# Mutating a nanobody against a GntR family regulator

The target was a GntR family transcriptional regulator.

Target sequence: MSTQISVDLEAATAPYEQIRSQIASLINLGELVAGSKLPTVRALATDLGVAAGTVARAYKELEAEGLISSRRRAGTIVNELSEPVDAHEDLVAAVDHLWELAAAQHVDAATLKALVARRER

Starting nanobody, numbered sequentially rather than by an antibody scheme: EVQLVESGGGVVQPGRSLRLSCAASGFTISDYLMSWVRQAPGKGLEWIGDIYGDGDTYYNPSLKSLVTISRDDSTNTLYLQMNSLRAEDTAIYYCAKSDDENSPEFDLWGKGTLVTVSS

Predicted structure:
């Protein structure tokens, strides 16, 4: 879990929103499958170097979105998706191809991310 | 009547092991997230680890190699095994209960048990 997400304390986006959005993306893209258990709030907060309340807020918002559920005794579990995971396979493949092109053209990650953000509709 | 009572603290030499106990009354510990926390003299609280009702454990990475949390449901008792103790492990050790596994807060604390590691 902690190796799949990161927090940039200097970014404009609040840390809890960074955590929420990254976990949501992992769930929606099938990298965290239904039935997976998330770390305790304290364990993830320690791994990310943030306050436990920051992770708690992110988990609460993910639960409100229907992406996770708190199970008594069993912890916090990823829910079944409302859409099939493979509904995004073409999008993932396109992103992979984009990174291949960037590598071939010697475009660094920051430049590619800026290009993508600049073309937001 | 709902309470947590830690025991097993005392003075111990560096390099030794110690097992702390936390006896719970008034509730079943396997129904809740249970935790160990410590406070060294002049320091803030340091989270040691959690144990879920199903037995899964999570630890503070800085302590993971030194500690083990376990539970005996037949005696309603939580344990903290500490190995290779060092002077910096001198602290008051608390067990705590969380009503909500996703809350940063504990709703019940023990009184604590003092562990002094001294040569």
């Amino acid at each position: 879990m902690s190796t799949q997400i990161s927090v940039d304390l200097e970014a404009a986006t609040a840390p809890y929103e960074q955590i929420r959005s990254q976990i949501a993306s992992l769930i929606n893209l099938g990298e965290l499958v239904a039935g997976s258990k998330l770390p305790t709030v304290r364990a993830l907060a320690t791994d990310l170097g943030v306050a436990a309340g920051t992770v708690a807020r992110a988990y609460k918002e993910l639960e409100a979105e229907g992406l996770i559920s708190s199970r008594r005794r069993a912890g916090t579990i990823v829910n079944e998706l409302s859409e099939p995971v493979d509904a995004h396979e073409d999008l993932v493949a396109a992103v992979d191809h984009l990174w291949e092109l960037a590598a071939a053209q010697h475009v660094d990650a920051a430049t590619l991310k800026a290009l993508v953000a600049r073309r937001e509709r | 009547e709902v309470q947590l009572v830690e025991s097993g603290g005392g003075v111990v030499q560096p390099g030794r092991s110690l097992r702390l106990s936390c006896a719970a009354s008034g509730f079943t510990i396997s129904d809740y997230l249970m935790s160990w926390v410590r406070q060294a003299p002049g320091k803030g609280l340091e989270w040691i680890g959690d144990i879920y009702g199903d037995g899964d454990t999570y630890y503070n990475p800085s302590l993971k190699s030194l500690v083990t949390i376990s539970r005996d449901d037949s005696t309603n008792t939580l344990y903290l095994q500490m190995n290779s103790l060092r002077a910096e492990d001198t602290a008051i050790y608390y067990c705590a209960k969380s009503d909500d596994e996703n809350s940063p807060e504990f709703d019940l604390w023990g009184k604590g048990t003092l562990v002094t590691v001294s040569s």

Every structure and outcome described here came from a computational prediction, and none was measured in an experiment.

## Step 1: E101W

In terms of predicted binding, E101W was neither a gain nor a loss relative to the starting design, which remained the current lead. Glu101 in CDR3 rested against the target's Gly75, and tryptophan extended that contact to Arg72 and Arg73. An indole can lie well against arginine, but the extra packing brought no evident benefit.

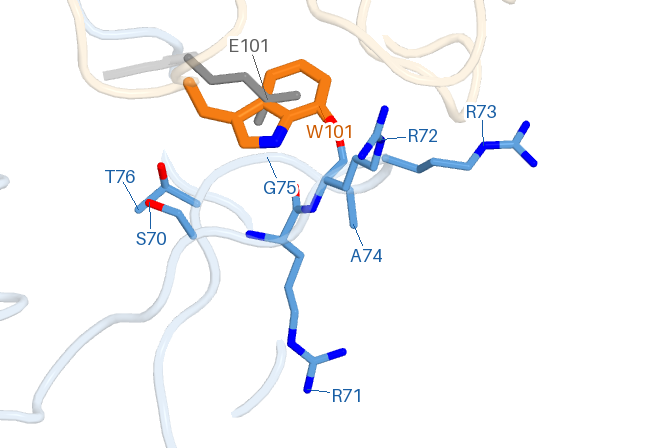
E101W beside target Arg72, Arg73 and Gly75, with the old side chain gray, the new one orange and target residues blue. In every panel, a dashed line is a polar contact in that particular model; the text counts only contacts that most of the models share.

## Step 2: D31S, Y52F and S98K

Together, D31S, Y52F and S98K lowered predicted affinity sharply and were discarded. In the lead, Asp31 in CDR1 touched target Arg72, Tyr52 in CDR2 lay against target Lys37, Thr40 and Gly75, and Ser98 in CDR3 hydrogen-bonded to target Arg42. The variant could not be placed reliably. A lysine near Arg42 may have been repelled, but no single mutation could be blamed.

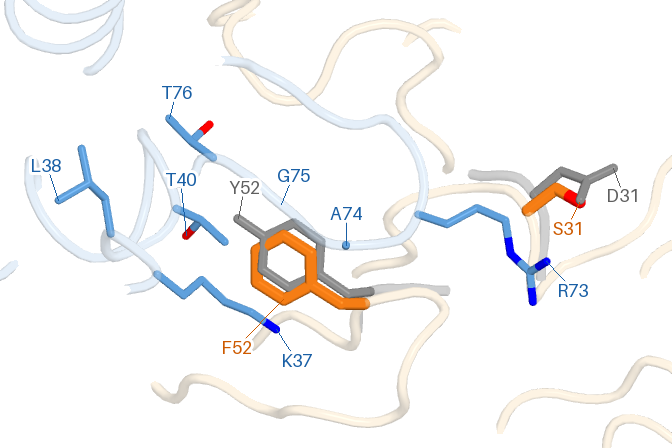
Y52F and D31S, with target Lys37, Thr40, Arg73 and Gly75.

## Step 3: S30W

The computed binding outcome for S30W, compared with the current lead, was a wash. Ser30 in CDR1 hydrogen-bonded to target Arg73 through its backbone, so tryptophan could keep that bond while adding packing against the same arginine. The added surface apparently counted for little, and serine stayed.

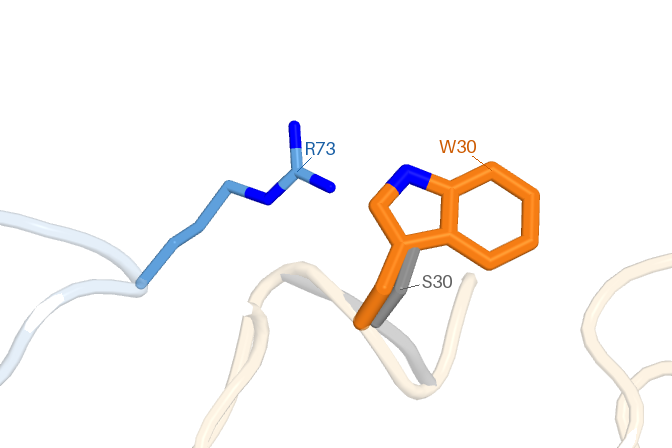
S30W next to target Arg73.

## Step 4: D50Y

The D50Y variant was predicted to bind far less tightly than the current lead and was dropped. Asp50 in CDR2 sat against target Thr40, hydrogen-bonded to it and formed a salt bridge with target Arg42. With tyrosine, no dependable binding arrangement emerged. A bulky neutral ring probably could not fit the polar spot that the short carboxylate had occupied.

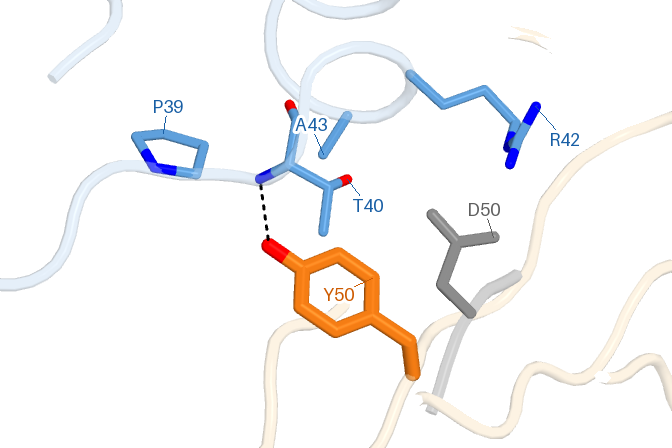
D50Y with target Pro39, Thr40, Arg42 and Ala43.

## Step 5: S98D

S98D was flagged in the prediction as probably looser than the current lead and was not kept. Ser98's hydrogen bond to target Arg42 became a salt bridge, while the binder's Tyr52 gained contact with target Ala74 and its framework Pro61 left target Thr46. A new salt bridge would ordinarily look helpful. Since the binder's Asp50 already paired with Arg42, another carboxylate may have cost more to desolvate than it returned.

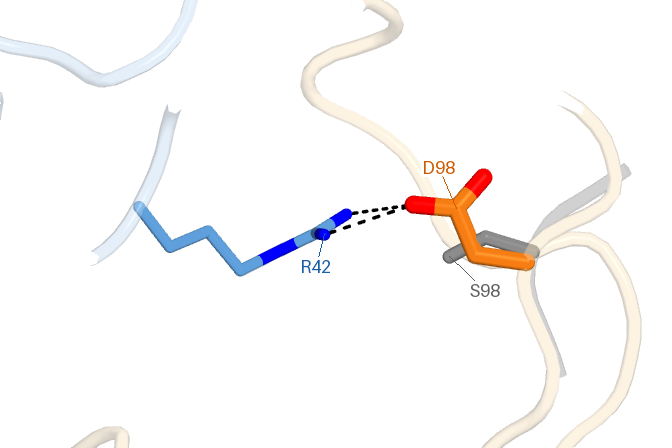
S98D beside target Arg42.

## Step 6: S30Q

For modelled binding, S30Q was neither an advance nor a setback, so the lead stood. Glutamine leaned on target Arg73, but the backbone hydrogen bond to that residue disappeared. Taken with S30W, this suggested that little depended on how binder position 30 met the arginine.

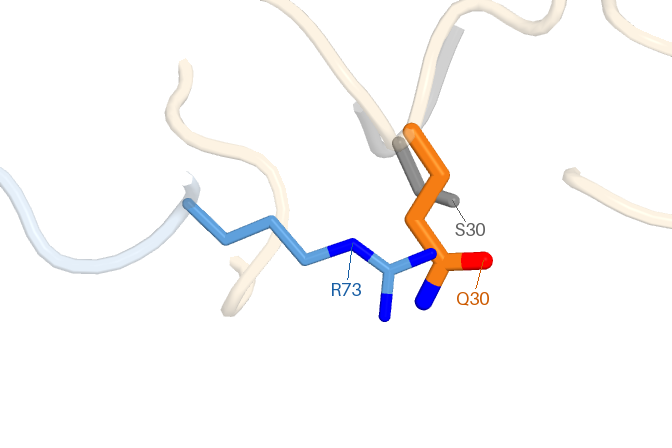
S30Q beside target Arg73.

## Step 7: G53A

G53A cut predicted affinity severely, and glycine was retained. The backbone of Gly53 in CDR2 hydrogen-bonded to target Arg73, including to its main chain, whereas the alanine variant had no trustworthy placement. Where backbones approach so closely, even a methyl group may crowd the partner or disfavor the loop's conformation.

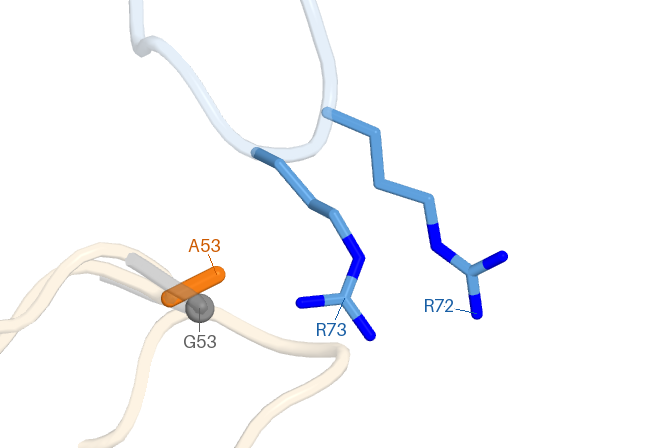
G53A with target Arg72 and Arg73.

## Step 8: S30R, Y52F and S98G

Against the current lead, the predicted outcome for S30R, Y52F and S98G was a large loss, and none was kept. The complex was too uncertain to read. Arg30 brought positive charge to a position near target Arg73, Phe52 lacked the tyrosine hydroxyl, and Gly98 had no side chain to offer target Arg42. Like step 2, this combined Y52F with the loss of Ser98, leaving their effects entangled.

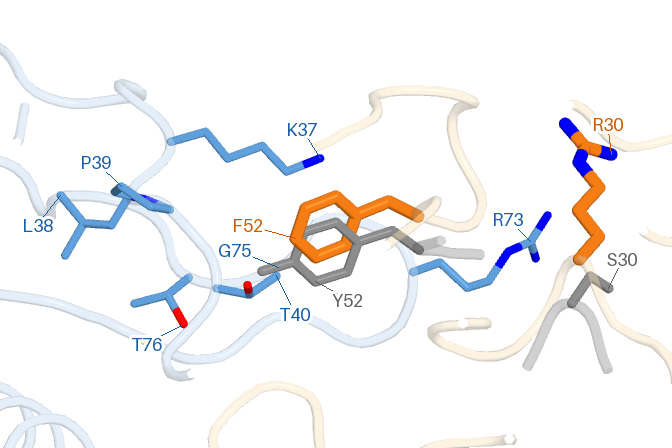
Y52F and S30R, with target Lys37, Thr40, Arg73 and Gly75.

## Step 9: Y52D

The Y52D variant was predicted to bind more tightly than the current lead and replaced it. Tyr52's packing against target Lys37, Thr40 and Gly75 gave way to a salt bridge with Lys37, and the binder's Asp54 stopped resting on target Arg73. Asp52 thus joined Asp54 and Asp56 in an acidic CDR2 cluster around the lysine. Complementary charge seemed to be worth more here than aromatic surface.

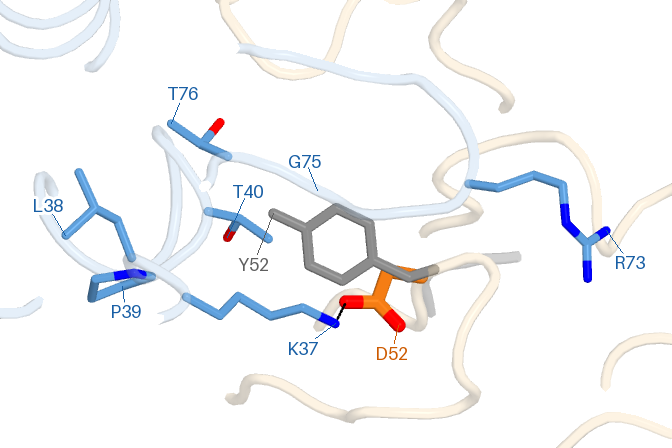
Y52D with target Lys37, Thr40 and Gly75.

## Step 10: P104W

In terms of predicted binding, P104W improved on the current lead and was carried forward with Y52D. Pro104 in CDR3 lay on the target's helical residues Ala52, Gly53 and Ala56. Tryptophan kept the backbone hydrogen bond to target Arg42 and, although it left Gly53, reached on to Val41 and Lys60.

The binder's Ser35 and Ser103 gained hydrogen bonds to Arg42, while its Asn102 lost hold of target Tyr59 and Thr76. In this background, broader nonpolar coverage and the extra bonding plausibly outweighed those losses.

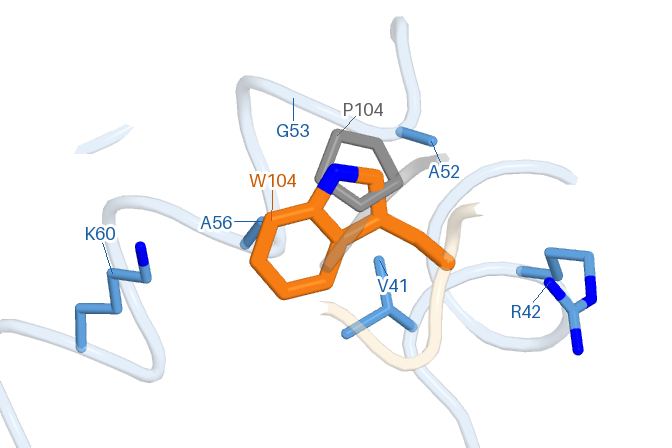
P104W with target Val41, Arg42, Ala52, Ala56 and Lys60.

## Step 11: D54T

D54T left predicted affinity essentially unchanged, and the lead stood. In CDR2, Asp54's salt bridge to target Lys37 became a hydrogen bond from threonine, which still touched target Ala74 and added a main-chain bond to target Arg73. With the binder's Asp52 and Asp56 nearby, the charge at position 54 appeared dispensable.

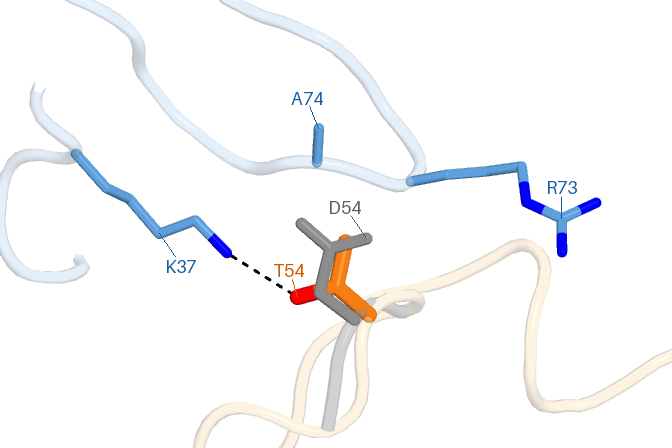
D54T with target Lys37, Arg73 and Ala74.

## Step 12: F106A

The computed result for F106A, set against the current lead, was a heavy loss of binding, so phenylalanine stayed. Phe106 in CDR3 lay against target Arg42, which alanine could scarcely reach. A new contact between the binder's Trp104 and target Gly53 did not compensate. The ring probably mattered as a broad face for the arginine, perhaps through a cation–π interaction.

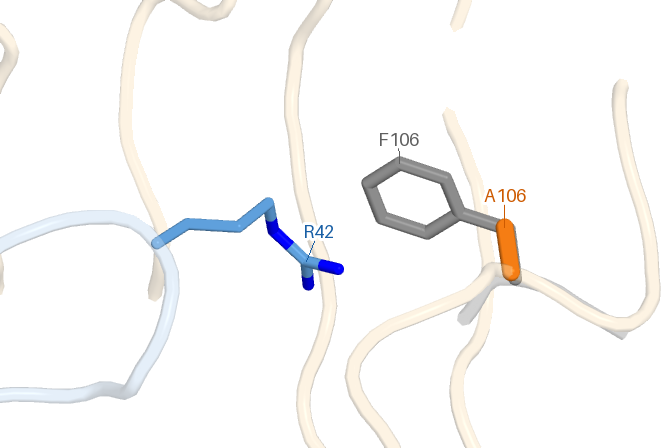
F106A beside target Arg42.

## Step 13: G53A, S98H and N102L

The variant carrying G53A, S98H and N102L was predicted to bind much less tightly than the current lead and was set aside. Ala53 touched target Arg73 without glycine's main-chain bond, and His98 found no stable partner. Target Arg42 also lost its bonds to the binder's Ser35, Asp50 and Ser103.

Leu102, however, settled against target Tyr59, Lys60 and Ser70, where asparagine had only grazed Lys60. G53A had already been damaging alone, so this result said little about the leucine.

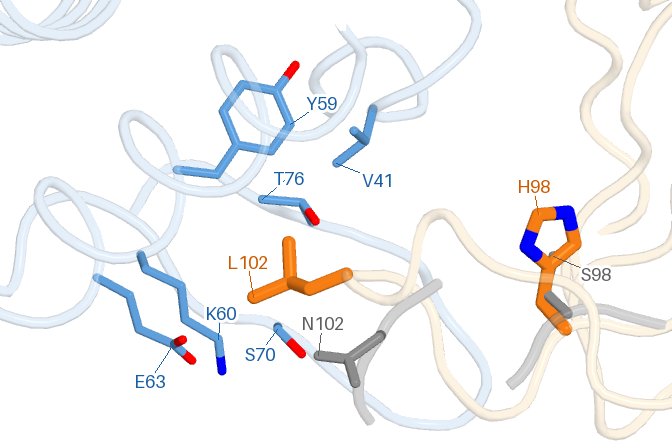
N102L and S98H, with the old binder laid onto the new pose, near target Tyr59, Lys60 and Ser70.

## Step 14: S98E

The prediction flagged S98E as probably far looser than the current lead, and it was rejected. Glutamate lost serine's hydrogen bond to target Arg42 and made no lasting contact of its own, while the binder's Ser35 and Asp50 also lost their bonds to that arginine. As with aspartate, opposite charge was not enough. The site seemed to need something small, neutral and polar.

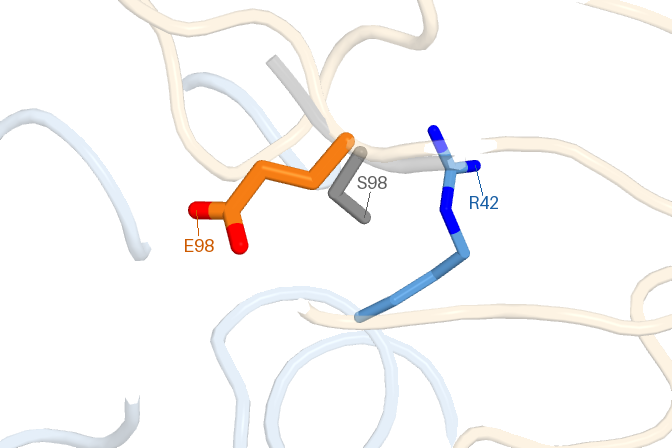
S98E next to target Arg42.

## Step 15: N102L, W104P and F106W

In modelled binding, N102L, W104P and F106W together were neither a gain nor a loss, leaving the current lead in place. Leu102 contacted target Tyr59, Lys60, Glu63 and Ser70, Pro104 returned to target Ala52, Gly53 and Ala56, and Trp106 kept a ring against target Arg42. The binder's Ser35 and Ser103 lost their hydrogen bonds to Arg42. Since proline had earlier fared worse than tryptophan, one or both of the other mutations may have made up the difference.

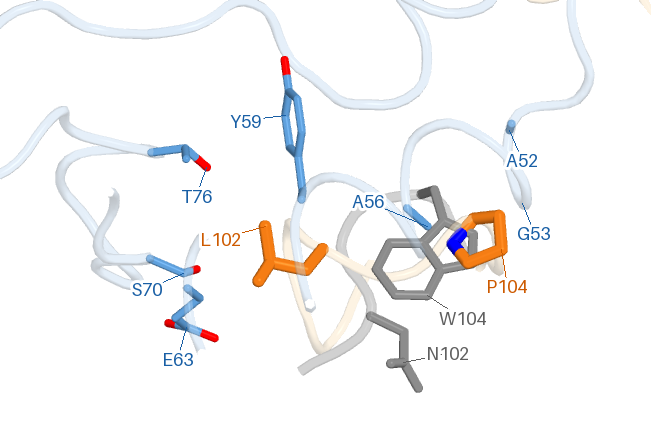
W104P and N102L, with target Ala52, Ala56, Tyr59, Glu63 and Ser70.

## Step 16: S30W, Y58N and W104M

Combining S30W, Y58N and W104M lowered predicted affinity steeply, and all were dropped. In the lead, Ser30 only brushed target Arg73, Tyr58 in CDR2 covered target Pro39 and Thr40, and Trp104 spanned target Val41, Ala52, Ala56 and Lys60. The variant gave no credible complex. S30W had been neutral earlier, so suspicion fell on the loss of one or both aromatic side chains.

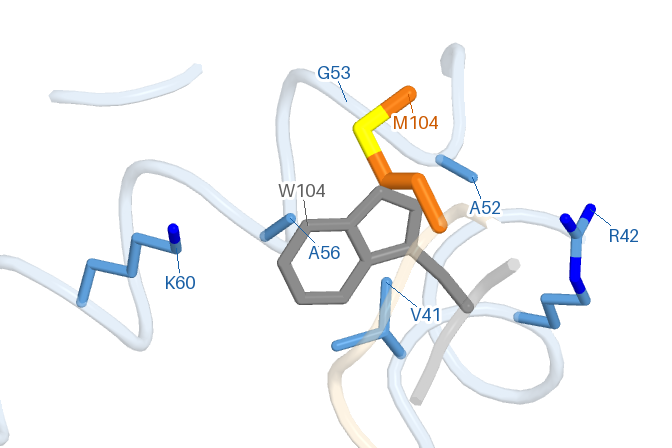
W104M with target Val41, Ala52, Ala56 and Lys60.

## Step 17: D52Y

The predicted binding outcome for D52Y, relative to the current lead, was a loss, and aspartate stayed. The restored tyrosine gave up the salt bridge to target Lys37 and lay against target Thr40, Arg73, Ala74 and Gly75. The binder's Gly53 and Asp54 even gained backbone hydrogen bonds to Arg73. This echoed step 9, where a well-placed charge also seemed to outweigh wider contact.

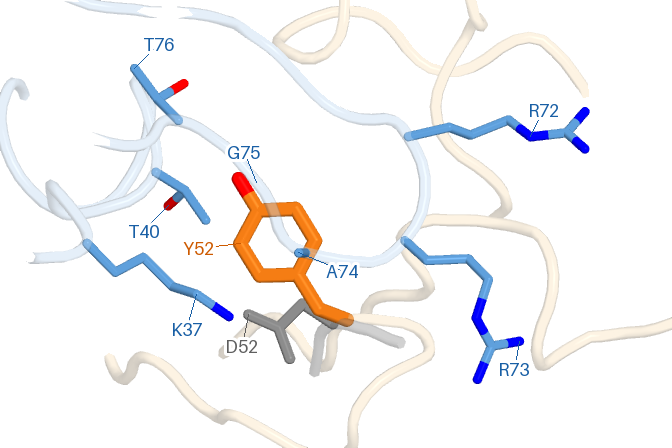
D52Y with target Lys37, Thr40, Arg73, Ala74 and Gly75.

## Step 18: D54T, N102L and W104S

With D54T, N102L and W104S, the nanobody was predicted to bind more tightly than the current lead and took its place. Thr54 hydrogen-bonded to target Lys37 in place of the salt bridge. Leu102 exchanged asparagine's glancing contact for packing across target Tyr59, Lys60, Glu63, Ser70 and Thr76. Ser104 kept only the contact with target Ala52 and the backbone bond to target Arg42.

Elsewhere in the binder, Tyr32 gained a hydrogen bond to target Arg72, Asp100 a salt bridge to target Lys60, and Glu101 contact with target Gly75. Ser35 and Asp50 lost their bonds to target Arg42, as did Gly53 to target Arg73. A smaller residue at 104 may have let CDR3 settle around the leucine, but only D54T had been tried alone, with a neutral result, so the credit belonged to the combination.

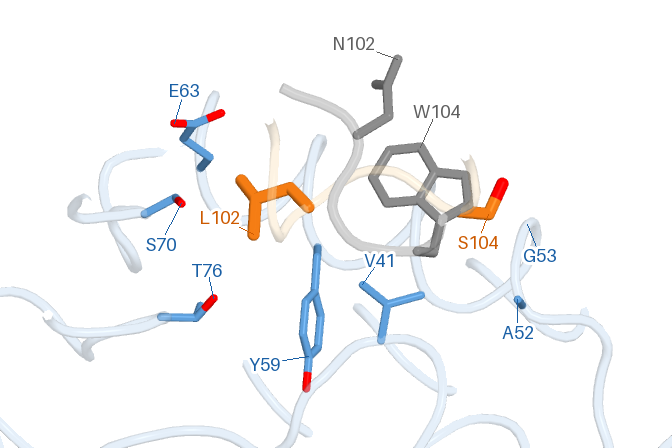
W104S and N102L, with target Ala52, Tyr59, Glu63, Ser70 and Thr76.

## Step 19: L102E

L102E was flagged as probably much looser than the current lead in the prediction, and leucine was retained. Glutamate still touched target Tyr59 and Ser70, but lost the remaining packing and put its charge close to target Glu63. The binder's Ser104 also lost its backbone bond to target Arg42. Repulsion and reduced nonpolar contact were the likely causes.

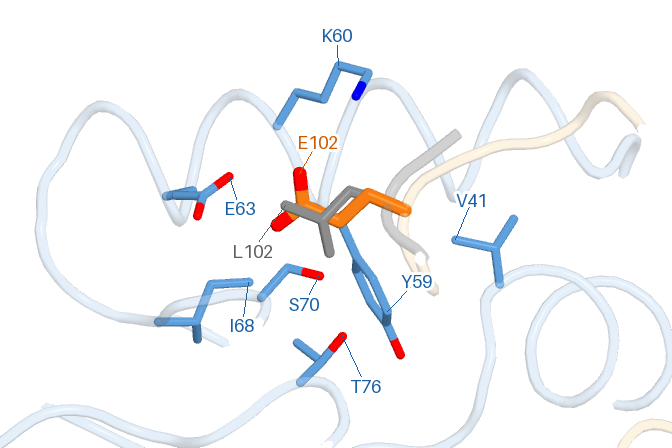
L102E with target Tyr59, Lys60, Glu63, Ser70 and Thr76.

## The final design and what the target wants

The best design came from step 18 and differed from the start by Y52D, D54T, N102L and P104S. It was predicted to bind far better than the starting nanobody, with a confidently modelled interface.

Final sequence: EVQLVESGGGVVQPGRSLRLSCAASGFTISDYLMSWVRQAPGKGLEWIGDIDGTGDTYYNPSLKSLVTISRDDSTNTLYLQMNSLRAEDTAIYYCAKSDDELSSEFDLWGKGTLVTVSS

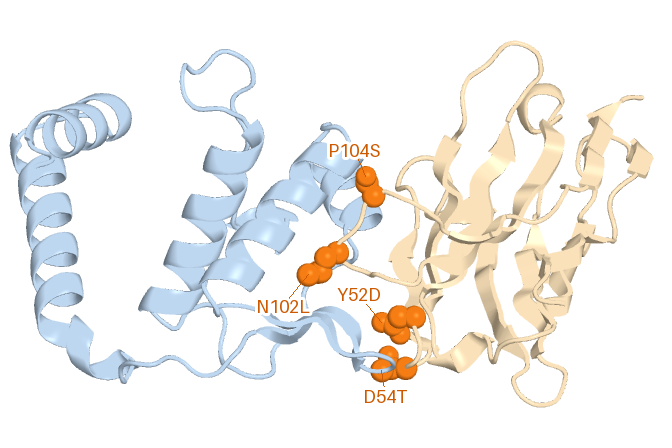
The final complex, with the target pale blue, the binder pale orange and the side chains that differ from the start as orange spheres.

In CDR2, the predictions favored short acidic or polar residues around target Lys37: Asp52, alongside Asp56 and either threonine or aspartate at 54. They also favored keeping Gly53, and Asp50 against target Thr40. The binder's Tyr58 and framework Trp47 supplied neighboring packing, though neither was tested alone.

In CDR3, they favored serine at 98 and an aromatic ring at 106 against target Arg42, with a hydrophobic residue at 102 on the patch around target Tyr59. Position 104 depended on its neighbors, with tryptophan helping beside Asn102 and serine serving in the best combination with Leu102.

Extra bulk at binder positions 30 and 101 bought nothing. The predictions argued against tyrosine at 50, alanine at 53 or 106, and acidic side chains at 98 or 102, despite the many basic residues on this face of the target.